# Mutational analysis of a minibinder against a Sphingomonas response regulator receiver protein

The target is a response regulator receiver protein from Sphingomonas.

Target sequence: MIAGHNVYIVDDDDVVRGSLESLLALRPDTSVRSFGSGDAFLAGADGLESGCLLLDLHMPGLSGIDVLKAIGDHAGKFVAIVLTGKGDVSLAVQAMKAGAVDFLEKPCAHRALIQAIDTAIARLERSSLEADRVAAATAKLALLSARERDVLKGLIEGLSNKVIAYQLEISPRTVEIYRAKLMEKLEVRSLSEALGIAFAAGMFPRH

Starting binder sequence: SSEEEERRRAERNALKFRLLKQFLQAAQEAEEALYEVIEAIRAEQGEAGSYIIVQLPAGFKEAYARSLDRVEPYLNSLDNQ

Here is the predicted structure of the unmutated complex.
Amino acid sequence: MIAGHNVYIVDDDDVVRGSLESLLALRPDTSVRSFGSGDAFLAGADGLESGCLLLDLHMPGLSGIDVLKAIGDHAGKFVAIVLTGKGDVSLAVQAMKAGAVDFLEKPCAHRALIQAIDTAIARLERSSLEADRVAAATAKLALLSARERDVLKGLIEGLSNKVIAYQLEISPRTVEIYRAKLMEKLEVRSLSEALGIAFAAGMFPRH
Amino acid sequence: SSEEEERRRAERNALKFRLLKQFLQAAQEAEEALYEVIEAIRAEQGEAGSYIIVQLPAGFKEAYARSLDRVEPYLNSLDNQ
């Protein structure tokens, strides 16, 4: 399937939702769903695919800021463009601080809206790929025993096998064995590759 | 007059939105350039290289957030002119 884009409209105004749905229906490969409240969106959020929110800030019940804070718990599944009224600069800044990736002043030109959506979706796709890389590295490191991780930590610090052996109170031969095992489990052929996996998972030298 | 004061307030708000949008645009362009560099490095180093540079986007995101905290007071200072 060619990469589709999911756009979710969260606004309590039926006319605004209908207008945005009609505009976005003209786009190929765009799936549009709308929600009449922040509560309605959040109630279904776990079951939704990744996508871009068009989010009104002023709603009865949960505000747009409340929704922004809540989607922070969805592990980067959503990117939000907030729709703001004239003179709401402080609220736009608050929304950006809360994790919105863009803001648009209502009413907004159709071209500006489409451009903002395209930029936000590209950002979401890049962020998802980076998260997948981190998760893959983390999963590989989870295969290591405690001792294999201890040896890897020493390698990250640039320590020799002798120094690692001394610190772990084992023989240098035993360090060689753990080193071979961690290389096999990580499916790498070089120290450089093993360190790359460690760095991707957030294991860095202390200095 | 009060009509002229309201017009000046609207003009200041429009300026604030434009400046905030310029900040956001510059940040977006910098982020795009960062990813172009990351992809070039990945093309040269293969799978191992992709792990090494995953941390750069996180650092950029933190710098952006700190800069945004500093932009707001400057925008608010326009209210005093």
């Amino acid at each position: 399937m060619i990469a589709g884009h999911n756009v979710y409209i969260v606004d309590d105004d039926d006319v605004v939702r209908g207008s945005l749905e009609s505009l976005l229906a003209l786009r190929p490969d765009t799936s549009v769903r709308s929600f009449g409240s922040g509560d309605a969106f959040l109630a279904g959020a776990d079951g939704l695919e990744s996508g871009c929110l068009l989010l009104d800030l002023h709603m009865p019940g949960l505000s747009g800021i409340d929704v922004l804070k809540a989607i922070g718990d969805h592990a980067g599944k959503f990117v939000a463009i907030v729709l703001t009224g004239k003179g709401d600069v402080s609220l736009a800044v608050q929304a950006m601080k809360a994790g919105a990736v863009d803001f648009l002043e209502k009413p907004c030109a159709h071209r500006a809206l489409i451009q903002a959506i395209d930029t936000a979706i590209a950002r979401l796709e890049r962020s998802s790929l980076e998260a997948d890389r981190v998760a893959a590295a983390t999963a590989k490191l989870a295969l290591l025993s405690a001792r294999e991780r201890d040896v890897l930590k020493g390698l990250i610090e640039g320590l020799s096998n002798k120094v690692i052996a001394y610190q772990l109170e084992i023989s240098p031969r035993t360090v060689e064995i753990y080193r071979a095992k961690l290389m096999e489990k990580l499916e790498v052929r070089s120290l450089s590759e093993a360190l790359g996996i460690a760095f991707a998972a957030g294991m860095f030298p202390r200095h | 007059s009060s009509e002229e004061e309201e017009r000046r307030r609207a003009e200041r708000n429009a300026l604030k939105f434009r400046l905030l949008k310029q900040f956001l645009q510059a940040a977006q362009e910098a982020e795009e350039a960062l990813y172009e560099v990351i992809e070039a490095i990945r093309a040269e180093q293969g799978e191992a290289g992709s792990y090494i540079i995953v941390q750069l986007p996180a650092g950029f995101k933190e710098a952006y957030a700190r800069s945004l905290d500093r932009v707001e007071p400057y925008l608010n200072s326009l209210d005093n002119q």

All structures and binding outcomes here are computed predictions, and none has been measured.

## 1. Y35D/D69W/E72S

In the starting binder, Tyr35 of helix 1 rests against target Arg126 and Glu130. On helix 2, Asp69 and Glu72 form salt bridges with target Lys97, and Glu72 also touches target Val93. In our computational screen, Y35D/D69W/E72S is predicted to weaken binding greatly. No reliable bound arrangement emerges. Losing the ring and both acidic partners of Lys97 is a plausible cause, but the effects cannot be separated.

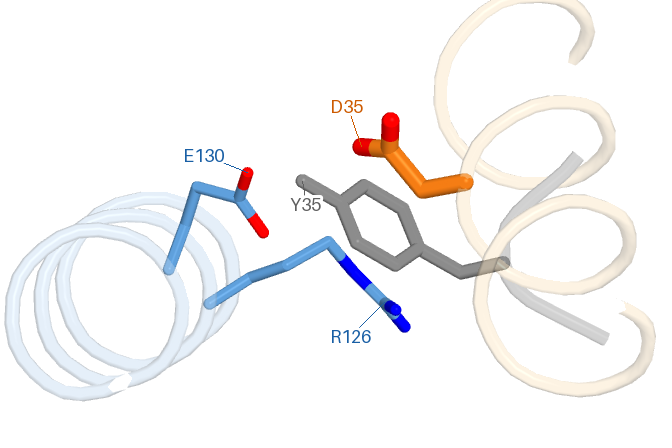
Y35D is shown with the old side chain in gray, the new one in orange, and target Arg126 and Glu130 in blue. Dashes in these pictures mark polar contacts in a single prediction; the text goes by what most predictions agree on, which may be fewer bonds.

## 2. R42K

Binder Arg42, in helix 1, pairs with target Glu130 and lies against the similarly charged target Arg133. Were the binder to take on R42K, the expected result would be little change in binding, so the parent sequence stays. Lys42 loses the salt bridge and remains near Arg133, suggesting that this bridge contributes little.

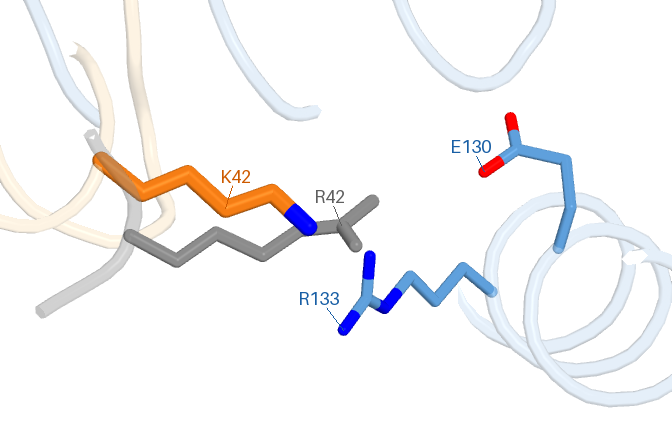
R42K is shown with target Glu130 and Arg133.

## 3. K21V

Binder Lys21, in helix 1, forms a salt bridge with target Asp102, lies against target Phe103 and hydrogen-bonds to its backbone. The K21V variant is predicted to bind far more weakly than the parent sequence. The binder can no longer be placed with confidence, probably because the short, nonpolar valine can make neither polar interaction.

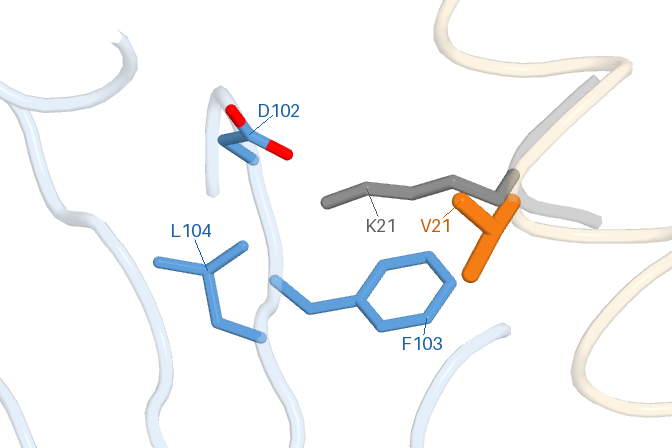
K21V is shown with target Asp102, Phe103 and Leu104.

## 4. S50N

Binder Ser50, in helix 2, only grazes target Arg133. For S50N, predicted binding is stronger, and this variant becomes the parent sequence. Asn50 sits against target Gly196 and hydrogen-bonds to its backbone, while binder Glu47 gains contacts with target Glu193 and Ile197. The longer amide side chain may anchor helix 2 by reaching a backbone group that serine misses.

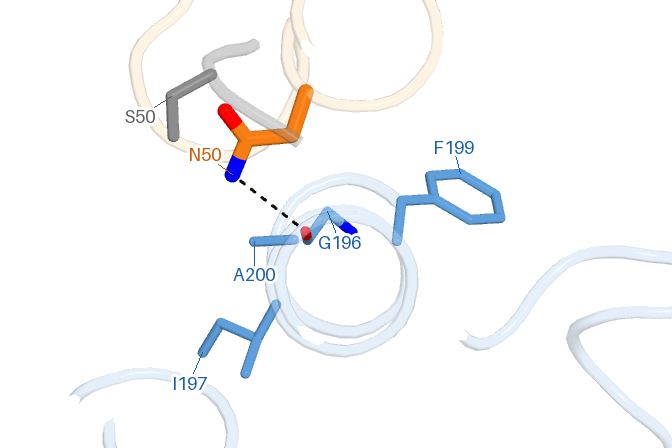
S50N is shown with target Gly196, Ile197, Phe199 and Ala200, with the old binder laid onto the new pose.

## 5. F17Y

Binder Phe17, in helix 1, contacts target Asp88, Val89, Phe103 and Glu105. It would seem that F17Y leaves predicted affinity about where it was, and the mutation is not kept. Tyr17 retains only the Phe103 and Glu105 contacts, and its hydroxyl appears to bring no net benefit.

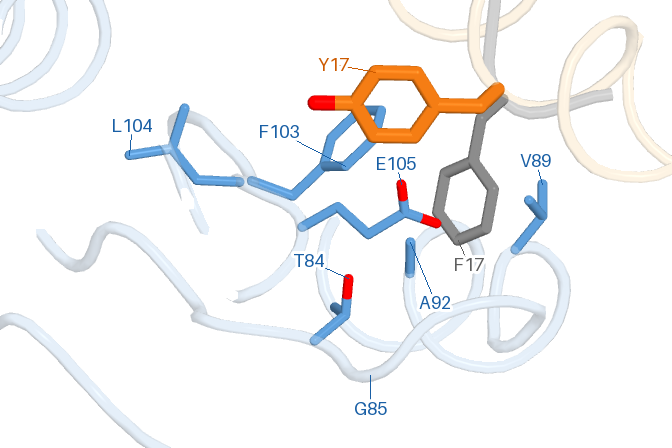
F17Y is shown with target residues including Val89, Phe103 and Glu105.

## 6. F17Y/E31D/L68R

Binder Phe17 lies against the target patch around Val89 and Phe103, and Glu31, also in helix 1, pairs with target Arg123. Leu68 of helix 2 contacts target Met96 and Lys97. If F17Y/E31D/L68R is made, the binder is expected to bind much worse.

The pose shifts, and binder Glu47 leaves target Glu193 and Ile197. Tyr17 hydrogen-bonds to target Thr84 and the Glu105 backbone, Asp31 keeps the salt bridge, and Arg68 puts a positive charge beside Lys97. Since F17Y alone is neutral, repulsion and lost packing at position 68 are plausible causes, though E31D may contribute.

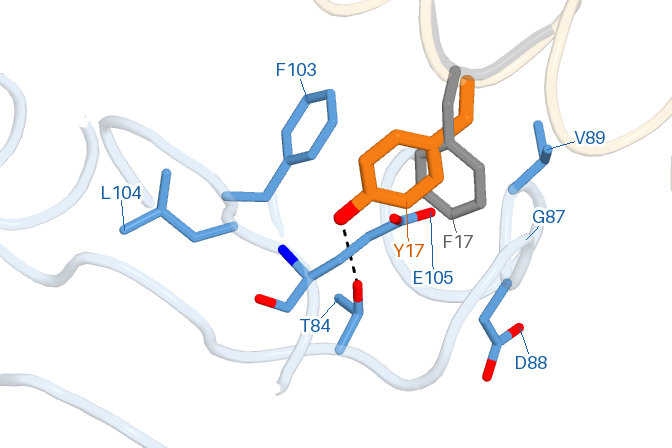
F17Y is shown with target residues including Thr84, Val89, Phe103 and Glu105.

## 7. Y35L

In the parent sequence, Tyr35 rests on target Arg126. In our computational screen, Y35L is predicted to weaken binding. Leu35 still touches Arg126, so the contacts alone do not explain the loss. An aromatic ring may suit arginine's flat, charged group better than an aliphatic chain does.

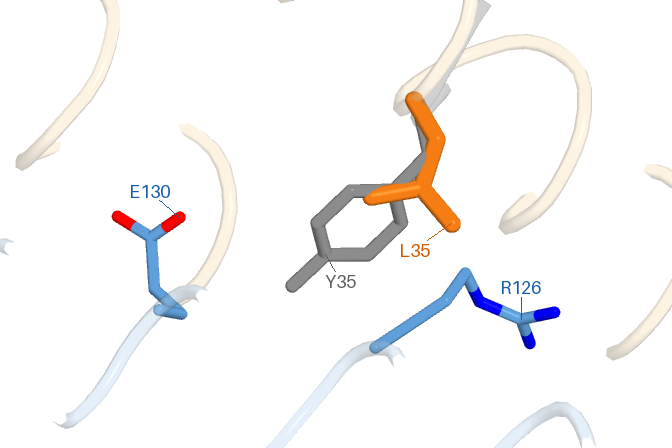
Y35L is shown with target Arg126 and Glu130.

## 8. K21M

Binder Lys21 engages target Asp102 and the Phe103 backbone. Were the binder to take on K21M, the predicted result would be a large loss of binding. Met21 still lies against Phe103 but makes neither the salt bridge nor the hydrogen bond, and contacts elsewhere rearrange. Methionine approaches lysine in length, so this result and K21V both point to a need for the charged amino group.

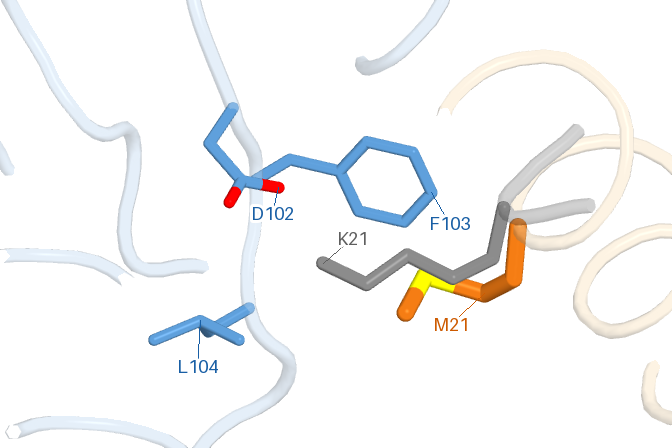
K21M is shown with target Asp102, Phe103 and Leu104.

## 9. L24W

Binder Leu24, in helix 1, sits against target Met96, Asp102 and Phe103. The L24W variant is expected to show much weaker binding than the parent sequence. Trp24 keeps the Met96 and Phe103 contacts and hydrogen-bonds to the backbone of target Val101. However, binder Leu20 leaves target Ala92, and binder Glu47 leaves target Glu193 and Ile197. The bulky indole may disturb how both helices sit.

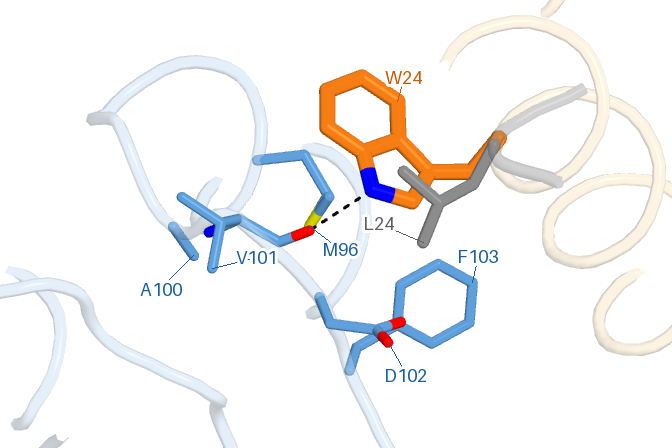
L24W is shown with target Met96 and Ala100 through Phe103.

## 10. Q28M/E47F/L68R

Binder Gln28, in helix 1, hydrogen-bonds to the backbone of target Val101. On helix 2, Glu47 contacts target Glu193 and Ile197, and Leu68 contacts target Met96 and Lys97. For Q28M/E47F/L68R, computed binding is far weaker.

The binder shifts, and its Asn50 loses the bond to target Gly196. Met28 makes only glancing contacts, Phe47 moves to target Glu187 and Val188, and Arg68 again lies near Lys97. Lost hydrogen bonds and charge repulsion may both contribute, but no single mutation can be blamed.

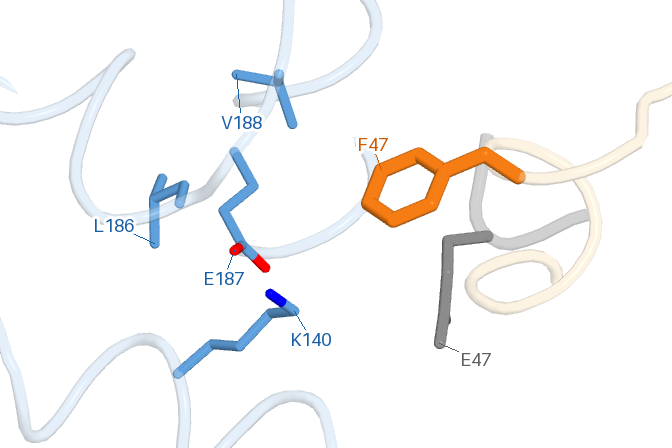
E47F is shown with target Lys140, Leu186, Glu187 and Val188, with the old binder laid onto the new pose.

## 11. F17L/L24V/A58R

Binder Phe17 and Leu24 both touch target Phe103 and its surroundings, whereas Ala58 of helix 2 has no lasting target contact. It would seem that F17L/L24V/A58R leaves predicted affinity higher, and this variant becomes the parent sequence.

Leu17 contacts target Gly87, Val89, Phe103 and Glu105, Val24 keeps the partners of Leu24, and Arg58 brushes target Phe204. Binder Asn13 gains contact with target Val89, and binder Gln28 adds a hydrogen bond to target Asp102, while binder Arg42 loses its salt bridge. The smaller side chains may let helix 1 settle more closely, although no mutation is tested alone.

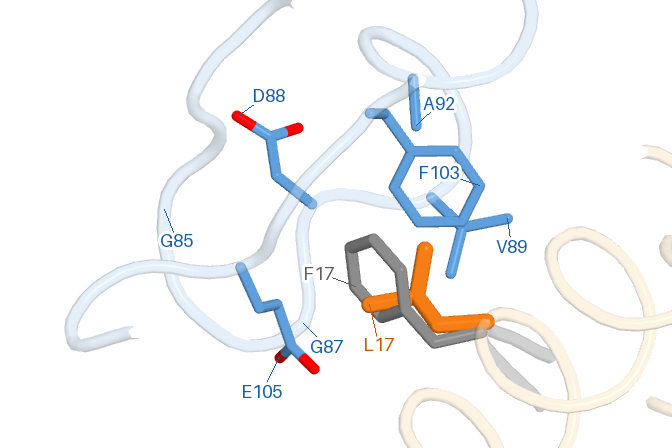
F17L is shown with target residues including Gly87, Val89, Phe103 and Glu105.

## 12. Y51F

Binder Tyr51, in helix 2, lies against target Phe199 and Phe204. If Y51F is made, the binder is predicted to bind about equally well, so Tyr51 stays. Phe51 keeps both contacts, suggesting that the hydroxyl is dispensable at this aromatic patch.

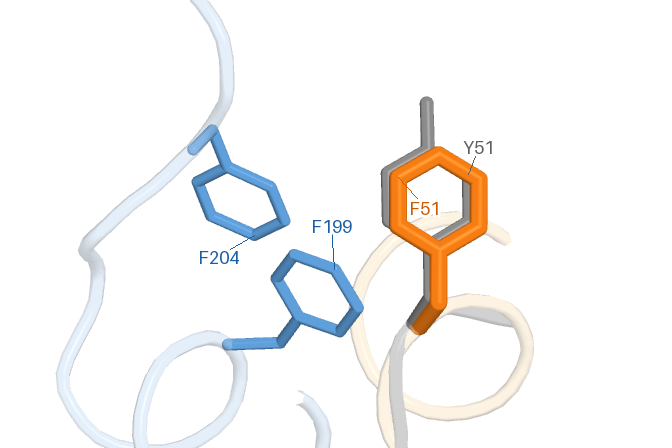
Y51F is shown with target Phe199 and Phe204.

## 13. E32A

Binder Glu32, in helix 1, makes marginal contact with target Thr119. In our computational screen, E32A is predicted to leave binding essentially unchanged, and it is not adopted. Ala32 has no persistent partner, consistent with a peripheral position.

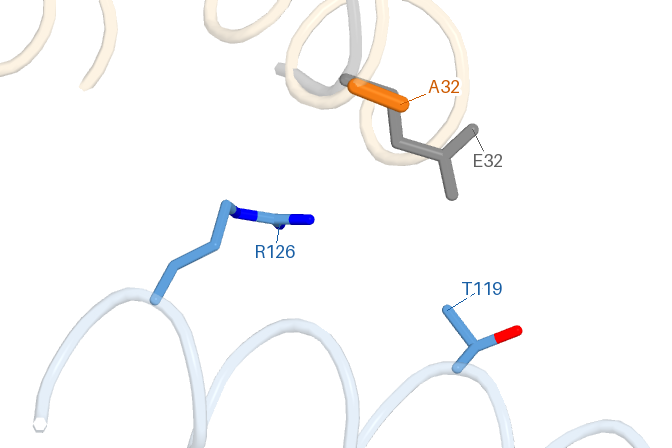
E32A is shown with target Thr119 and Arg126.

## 14. E32A/V54I/Q55M

Binder Glu32 skims target Thr119. On helix 2, Val54 rests on target Phe204, which Gln55 only just reaches. Were the binder to take on E32A/V54I/Q55M, the modelled result would be little change in binding, so the parent sequence stays. Ala32 again lacks a partner, Ile54 adds contacts with target Phe199 and Ala200, and Met55 settles against Phe204. The extra hydrophobic contact apparently brings no net gain.

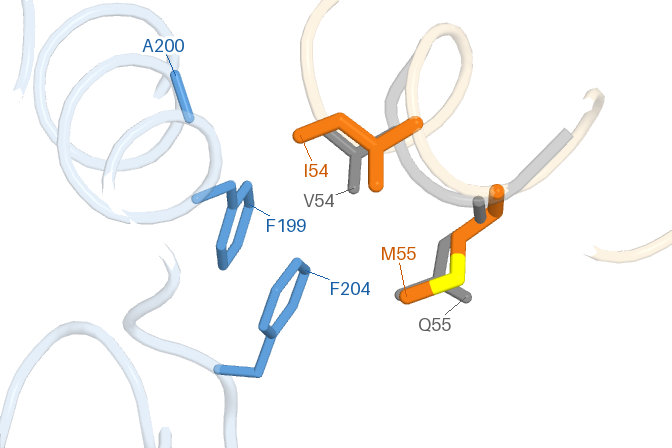
V54I/Q55M is shown with target Phe199, Ala200 and Phe204.

## 15. A48R

Binder Ala48, in helix 2, touches target Ser192. The A48R variant is expected to show binding on par with the parent sequence and is not carried forward. Arg48 also reaches target Glu193, and binder Arg42 regains its salt bridge with target Glu130, again suggesting that this bridge matters little.

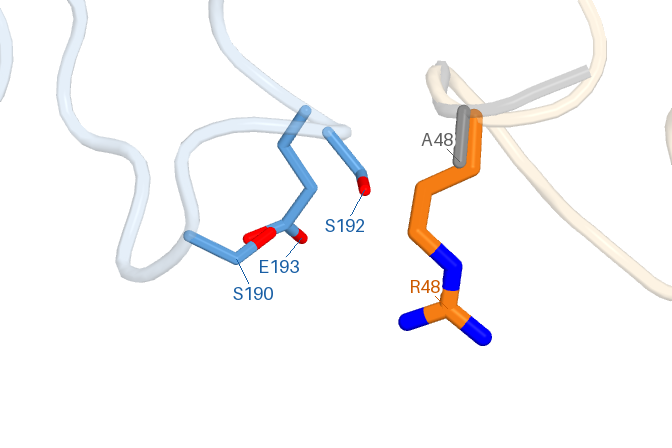
A48R is shown with target Ser190, Ser192 and Glu193.

## Final design and target preferences

The best design carries F17L/L24V/S50N/A58R. It has a confidently modelled interface and is predicted to bind far better than the starting binder.

Final binder sequence: SSEEEERRRAERNALKLRLLKQFVQAAQEAEEALYEVIEAIRAEQGEAGNYIIVQLPRGFKEAYARSLDRVEPYLNSLDNQ

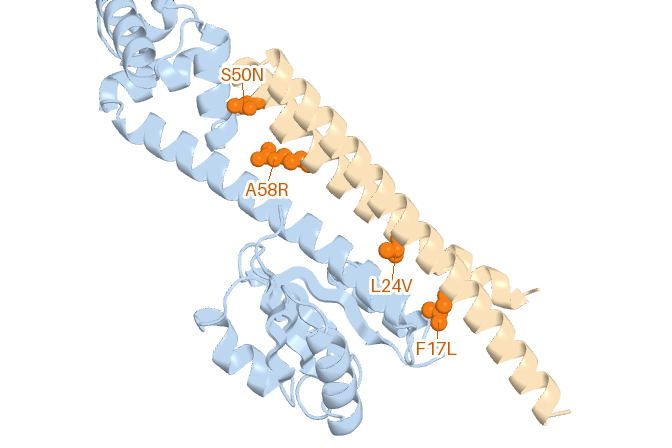
The final complex is shown with the target in pale blue, the binder in pale orange and the mutated side chains as orange spheres.

On binder helix 1, the predictions favor lysine at position 21, bonded to target Asp102 and the Phe103 backbone, with moderately sized hydrophobic neighbors such as Leu17 and Val24. Against target Arg126, they prefer tyrosine to leucine at position 35. On helix 2, they favor asparagine at position 50, bonded to the backbone of target Gly196, and accept tyrosine or phenylalanine at 51. Changes tried at binder positions 32, 42, 48, 54 and 55 make little predicted difference.

The predictions argue most directly against nonpolar replacements for binder Lys21 and against tryptophan at position 24. From combined mutations only, they also favor retaining binder Gln28 and Glu47, and facing target Lys97 with leucine at 68 and acidic residues at 69 and 72 while avoiding a positive charge beside it.